# Minibinder substitutions against a thioesterase domain

The target was a thioesterase domain-containing protein from Pseudomonadota, possibly a single domain of it. Its site comprised an N-terminal strand, a helix with exposed hydrophobic side chains, and the proline-containing loop after that helix.

Target sequence: MGYQVEEIGYGTARMRMPVDEQHLRPGGTVAGPALRGLADATMYAVVLGMVGPVELAVTTNLTCNFLRRPSMVDIVAEGRILKLGKRLAVGEVSLYSEGDPEPAAHVTATYSIPPESTE

Starting 67-residue minibinder: NNNAKPARRKGYTIEQLKDFAEASKRLVAKAEKEGGGAPMQLALTKQLHEAFKEAYRVELAEELRRQ

Predicted structure:
């Protein structure tokens, strides 16, 4: 999918999706599924960095709010954790067209964490 | 040009960086041998492995400089 990890911190991640003709809708704007995919990858990176490289829970909820039409440029995603619990991780991702300080989309996501740490 | 420079990993100890780099290496190796996994997650795990490995290298070098 061409997603690139640019920065990773404890509870944060910055990702990039280089502009690619295959991700564009007719008319030259980035398709919603591509934005959702980038957001999901970003949250996966945030959660994996915090809980370690284990087989992780699946996304149980992902809500994407499309705020403005993305430009035909790379898309940058900035994700951060909002809550890391024993069973759930909740985070958010802001998606930007490169060079635009206003987000094109905002995503909230919930991940279910398997109950395995203690028996 | 693509300078996704993994300068510093905020909030990680050197040991956490090392542990992540080692564990992610094993996870990637397992996924590649077995196949059938989600291609996006495998590709991302490979990138995280390289990022944490580089962060470990940088932080270890900086720690040695302080001695």

All structures and binding outcomes here were computed predictions, not experimental measurements. Each variant was made from the best design so far, called the template, and compared with it.

## The binder helices and the target's hydrophobic surface

F20M replaced a helix 1 phenylalanine that rested against target L48, G49, G52 and P53. The target was predicted to find this variant a looser partner, and the template was kept. No reliable pose emerged, so poorer packing by the flexible methionine was only a possible explanation.

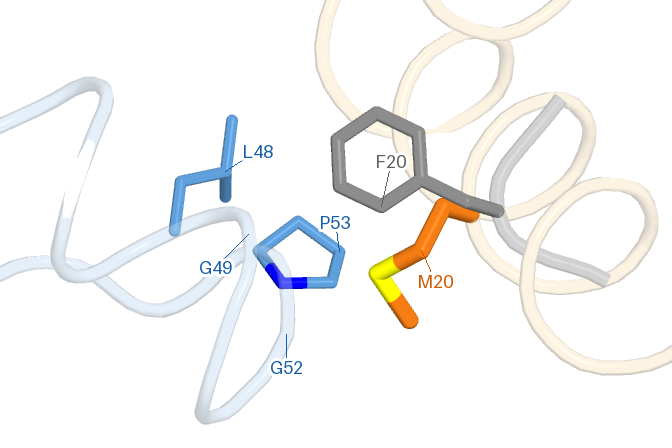
F20M beside target L48, G49, G52 and P53, with the old side chain gray, the new one orange and target residues blue. Throughout, dashed lines are the polar contacts of just the one model drawn; the text counts only contacts that most of the models share.

A23M and L48K were made together. Binder A23, in helix 1, touched target P53, while binder L48, in helix 2, lay among target V5, I8, A45 and L48. The predicted effect on affinity was strongly detrimental, and both were dropped. The complex could not be modelled confidently. Burying a charge in that nonpolar patch was a plausible cause, although the pair did not isolate it.

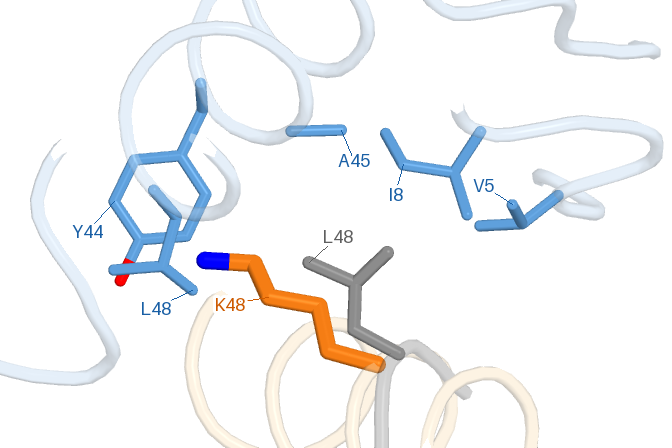
L48K, laid onto the earlier design's pose, with target V5, I8, Y44, A45 and L48.

F20L put leucine in place of the ring that spanned target L48, G49, G52 and P53. Predicted binding held about steady, and F20 stayed. Leucine reached only target G49, while binder L48 traded target I8 for Y44. An aromatic ring therefore seemed dispensable here, though the contacts did not explain why leucine fared better than methionine.

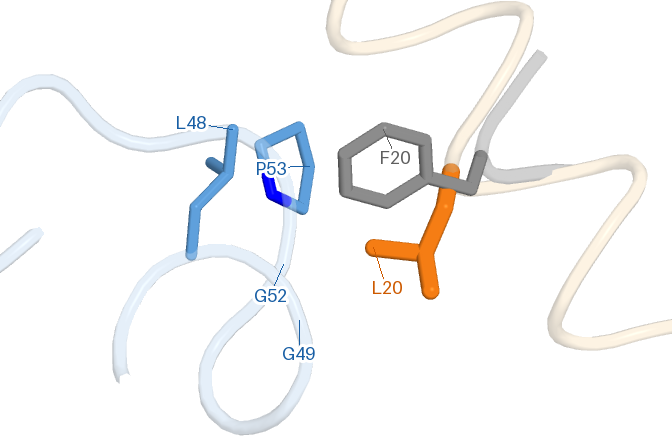
F20L with target L48, G49, G52 and P53.

S24T added a methyl group to a helix 1 serine lying against target P53. The variant was expected to bind more weakly than the template and was set aside. Its pose was uncertain, but a beta-branched side chain may have crowded the proline or strained the helix.

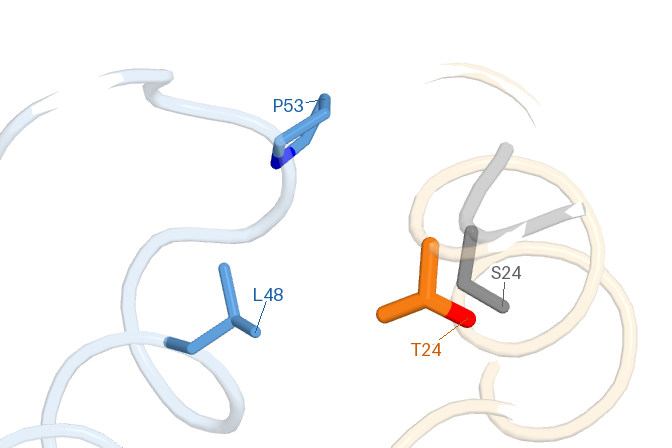
S24T with target L48 and P53.

## The binder strand and its flanking loops

K10W altered a strand residue whose backbone hydrogen-bonded to that of target Y10. In the prediction it appeared to compromise binding, so lysine was retained. No dependable pose was obtained. Tryptophan can make the same backbone bond, which suggested that its bulk or the lost positive charge was responsible.

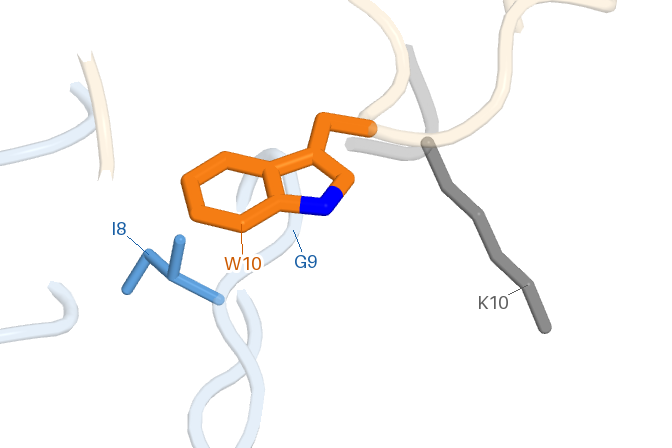
K10W, laid onto the earlier design's pose, with target I8 and G9.

G11L gave a side chain to a loop glycine that only grazed target Y10. The computed verdict was a probable impairment, and the template stood. Without a trustworthy pose the cause remained open; leucine may have fitted poorly into the turn leaving the strand.

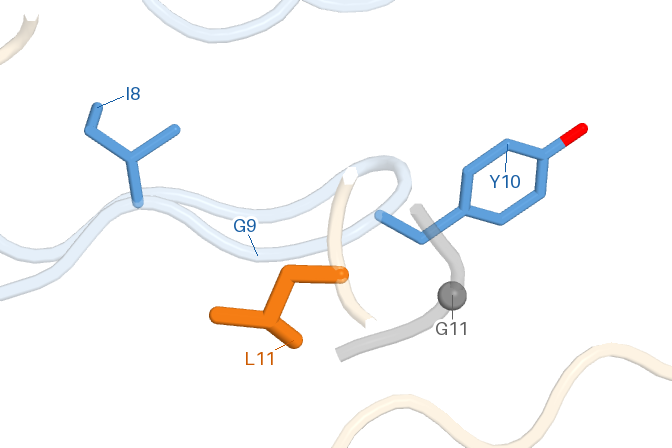
G11L with target I8, G9 and Y10.

A4V enlarged a residue in the binder's N-terminal loop that had no stable target contact. The target was predicted to find this an essentially unchanged partner, and the substitution was not kept. Valine merely brushed target E6 and E7, probably burying too little surface to matter.

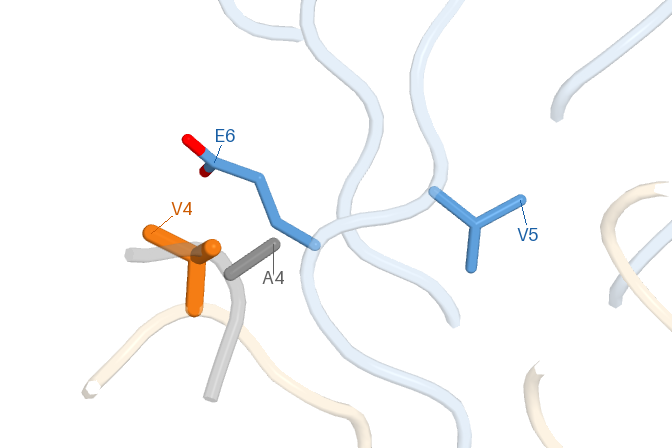
A4V with target V5 and E6.

## Where the target's helix meets its strand

L44V shortened a helix 2 side chain that contacted target M15, A41 and Y44. The predicted effect on affinity was beneficial, and this variant became the template. Valine sat against target A41, Y44 and A45. Elsewhere, binder M40 gained target D40 and binder F20 lost target G49. The smaller hydrophobic residue may have let the two helices settle together more comfortably.

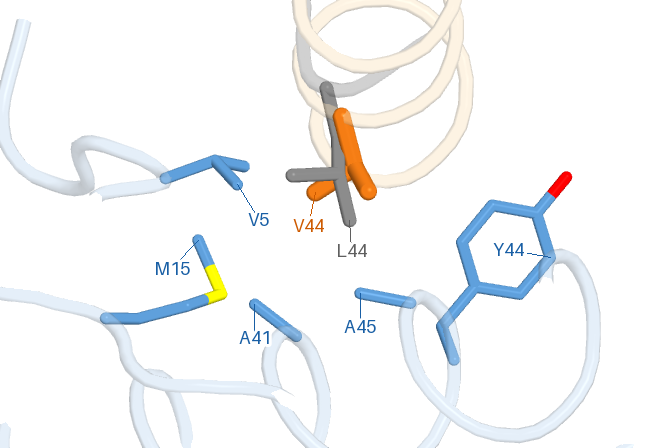
L44V with target V5, M15, A41, Y44 and A45.

R9V and F52W were combined. In this template, strand residue R9 had no persistent target contact, and F52 in helix 2 touched target I8. With both introduced, predicted binding improved greatly, and the pair was carried forward. V9 now covered target I8, while W52 lay against target G49 and P53. Binder K10 gained packing and a salt bridge with target E7, and binder F20 exchanged target L48 for G49.

Valine suits a strand, and a broad indole suits the surface offered by glycine and proline. The two may have divided the hydrophobic patch between them, but neither could be credited alone.

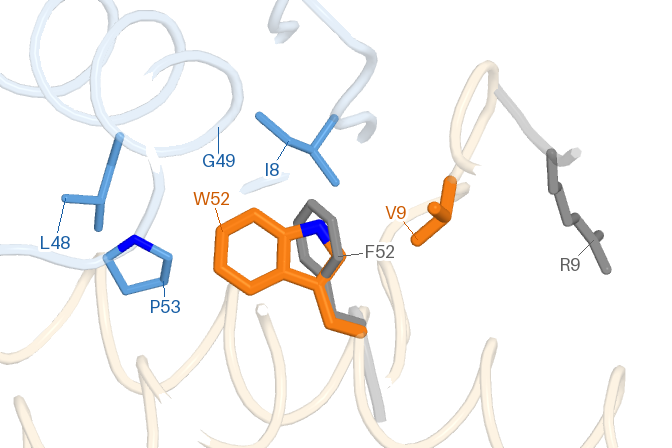
F52W and R9V with target I8, L48, G49 and P53.

## The target loop and the turn between the binder helices

A23R placed a long, charged side chain where alanine touched target P53. The variant was expected to bind about as tightly as the template, which was retained. Arginine contacted target G52 and P53 and hydrogen-bonded to the P53 backbone, while binder T45 lost target L48. The cost of ordering and desolvating arginine may have offset its new bond.

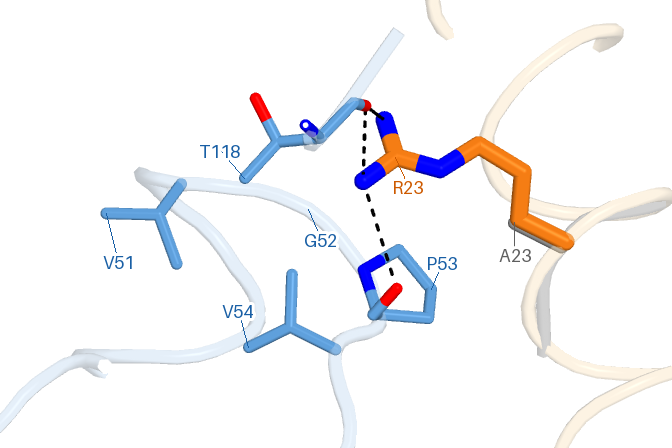
A23R with target V51, G52, P53, V54 and T118.

L27K replaced a helix 1 leucine lying along target P53, V54 and E55. It appeared neutral in the prediction and was not adopted. Lysine kept the P53 contact and hydrogen-bonded to the backbone of target V54, and binder F20 picked up target M50. Lysine's methylene chain and polar tip probably compensated for the leucine.

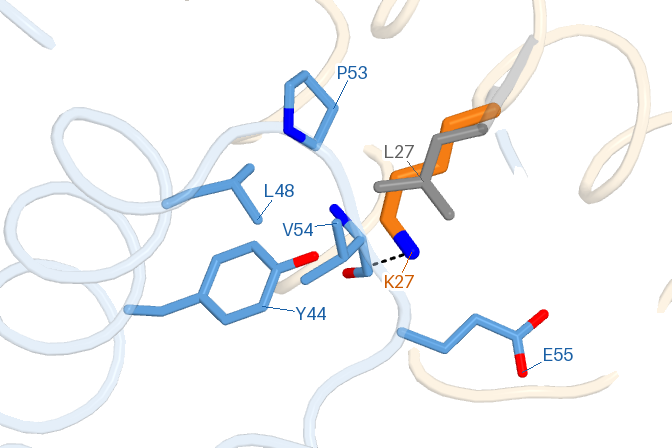
L27K with target Y44, L48, P53, V54 and E55.

G37M changed a glycine in the loop between the binder helices, where it made no lasting target contact. The computed verdict was a probable improvement, and M37 entered the template. Methionine only skimmed target Y44, too little to explain the result. Reduced flexibility in this glycine-rich loop was one possibility.

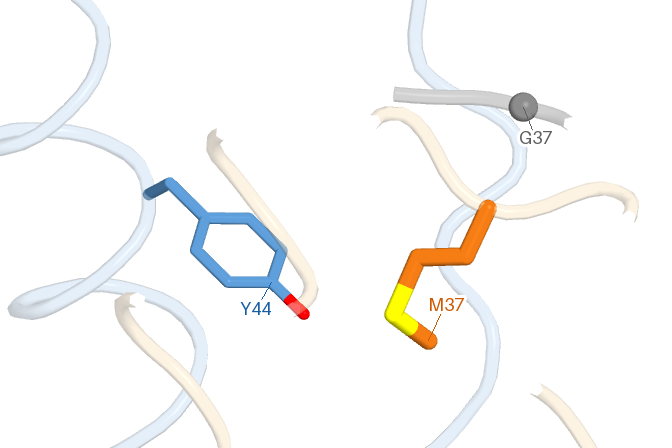
G37M with target Y44.

K30R exchanged the helix 1 lysine that formed a salt bridge with target E55. The target was predicted to find the variant a similar partner, and K30 stayed. Arginine made no steady contact, suggesting that this peripheral salt bridge contributed little.

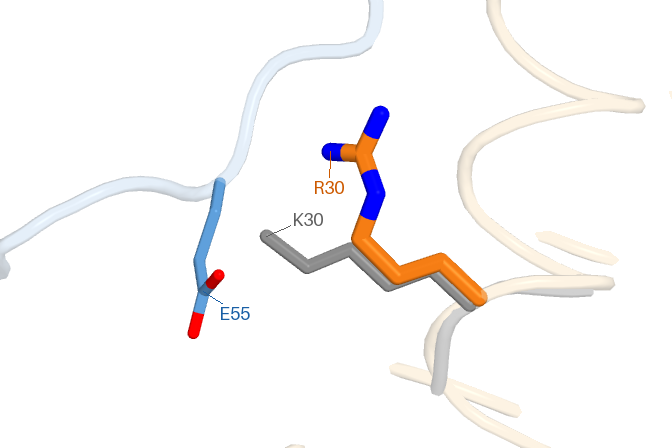
K30R with target E55.

G11M was paired with Q41Y. The loop glycine lightly touched target Y10, and the helix 2 glutamine leaned on target Y44. No net effect on affinity was expected, and neither was kept. M11 still only grazed target Y10, whereas Y41 hydrogen-bonded to target D40 and contacted D40, Y44 and V58. Binder Y12 gained target I8 but lost its bond to the target G9 backbone. Gains and losses may have cancelled, so neither substitution was shown to be neutral alone.

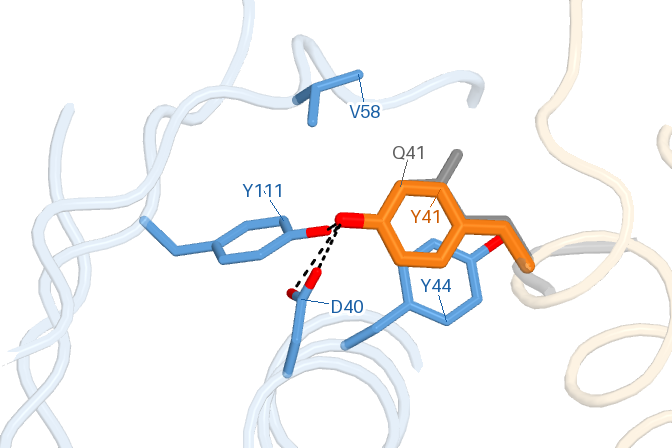
Q41Y with target D40, Y44, V58 and Y111.

M37L and M40I replaced two methionines. The first brushed target Y44, and the second, in helix 2, contacted target M1, Y3, D40 and A41. Predicted binding held roughly steady, and both methionines remained. L37 brushed Y44 as before, and I40 kept all those contacts except D40. Other aliphatic residues of similar size seemed adequate, at least in this combination.

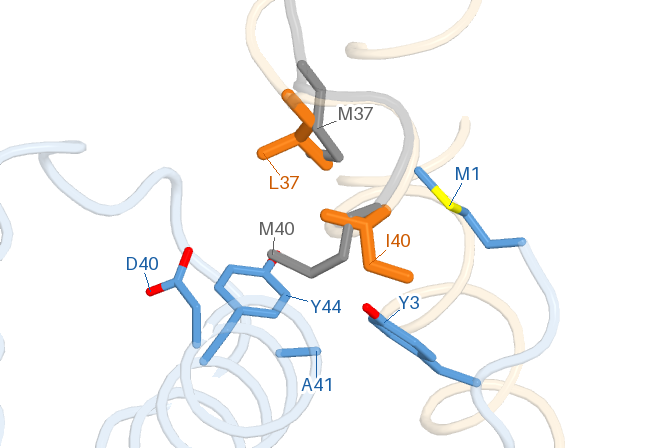
M40I and M37L with target M1, Y3, D40, A41 and Y44.

## Along the edge of the target strand

V9M and Y12L were introduced together. V9 covered target I8, while loop residue Y12 lay against target G9 and Y10 and hydrogen-bonded to the backbones of G9 and G49. The variant was expected to bind far more weakly than the template and was discarded.

M9 reached target I8 and G49, but L12 held no stable contact. Binder A7 lost its packing against target E6, and binder R8 and K10 lost theirs against E7, although binder V44 regained target A41. Removing the tyrosine may have loosened the whole strand, though methionine could have contributed.

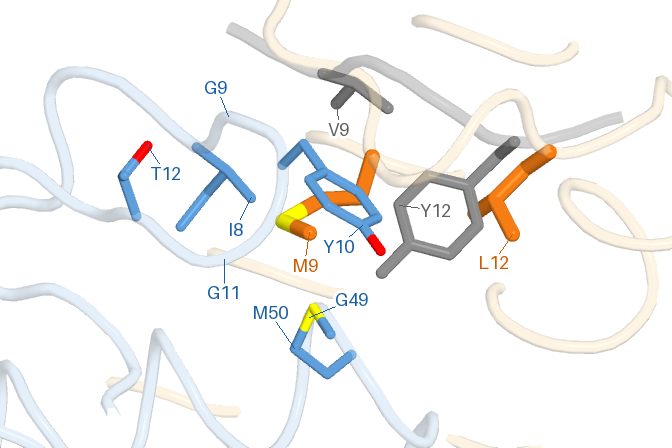
V9M and Y12L, with the old binder laid onto the new pose, beside target I8, G9, Y10, G11, T12, G49 and M50.

A7K was combined with Y12I. Loop residue A7 touched target V5 and E6, and Y12 linked target G9 and Y10 to G49. In the prediction the pair appeared to compromise binding severely, and it was rejected. K7 retained only V5, and I12 made no steady contact. Binder W52 shifted from target G49 to L48, and binder V44 gained target A41. Neither leucine nor isoleucine has tyrosine's reach or hydroxyl, so losing Y12 was the likely common cause, though it was never substituted alone.

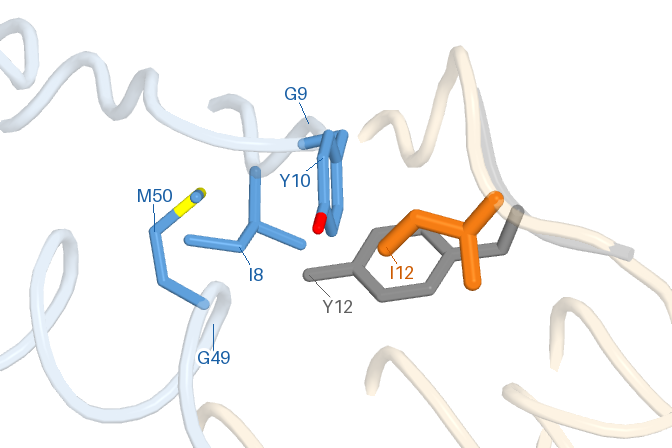
Y12I with target I8, G9, Y10, G49 and M50.

K10R was made alongside A23R. K10 had packing and a salt bridge with target E7 and a backbone bond to target I8, while A23 touched target P53. The computed verdict was a probable wash, leaving the template unchanged. R10 kept only the backbone bond. R23 again contacted target G52 and P53 and bonded to the P53 backbone, and binder Y12 gained packing against target G49. Since A23R alone had appeared neutral, the E7 salt bridge seemed dispensable.

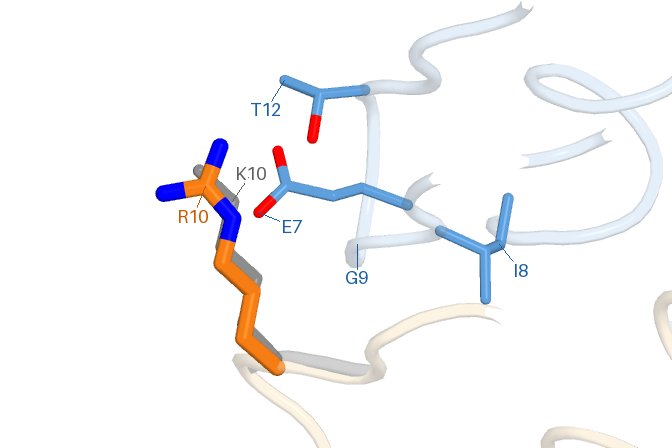
K10R with target E7, I8, G9 and T12.

## The whole interface

The best design carried R9V, G37M, L44V and F52W. It was predicted to bind far better than the start, with a confidently modelled interface.

Final sequence: NNNAKPARVKGYTIEQLKDFAEASKRLVAKAEKEGGMAPMQLAVTKQLHEAWKEAYRVELAEELRRQ

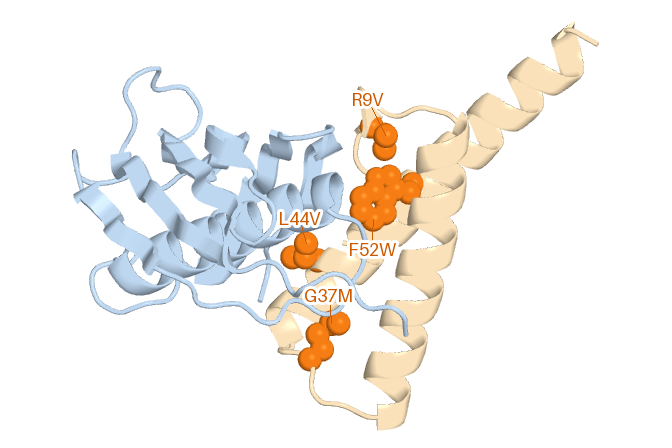
The final complex, with the target pale blue, the binder pale orange and side chains that differ from the start as orange spheres.

The predictions favored a binder that paired a strand with the target's own, through backbone bonds from binder R8 and K10 to target E6 and I8. They also favored tyrosine at binder position 12, tying target G9 to G49. Valine at 9 over target I8 and tryptophan at 52 over target G49 and P53 were preferred as a pair.

On the binder helices, the preferred surface was largely nonpolar: compact valine at 44, leucine at 48, phenylalanine or leucine at 20, and methionine or isoleucine at 40, with a small serine at 24. In the connecting loop, methionine outranked glycine at 37, and leucine seemed an acceptable alternative. Extra hydrogen bonds from positions 23, 27 and 41 brought no predicted gain in the variants tried.

The predictions argued against methionine at binder position 20, threonine at 24, tryptophan at 10 and leucine at 11. The largest predicted losses, all from paired substitutions, accompanied a charge at binder position 48 or an aliphatic replacement for Y12.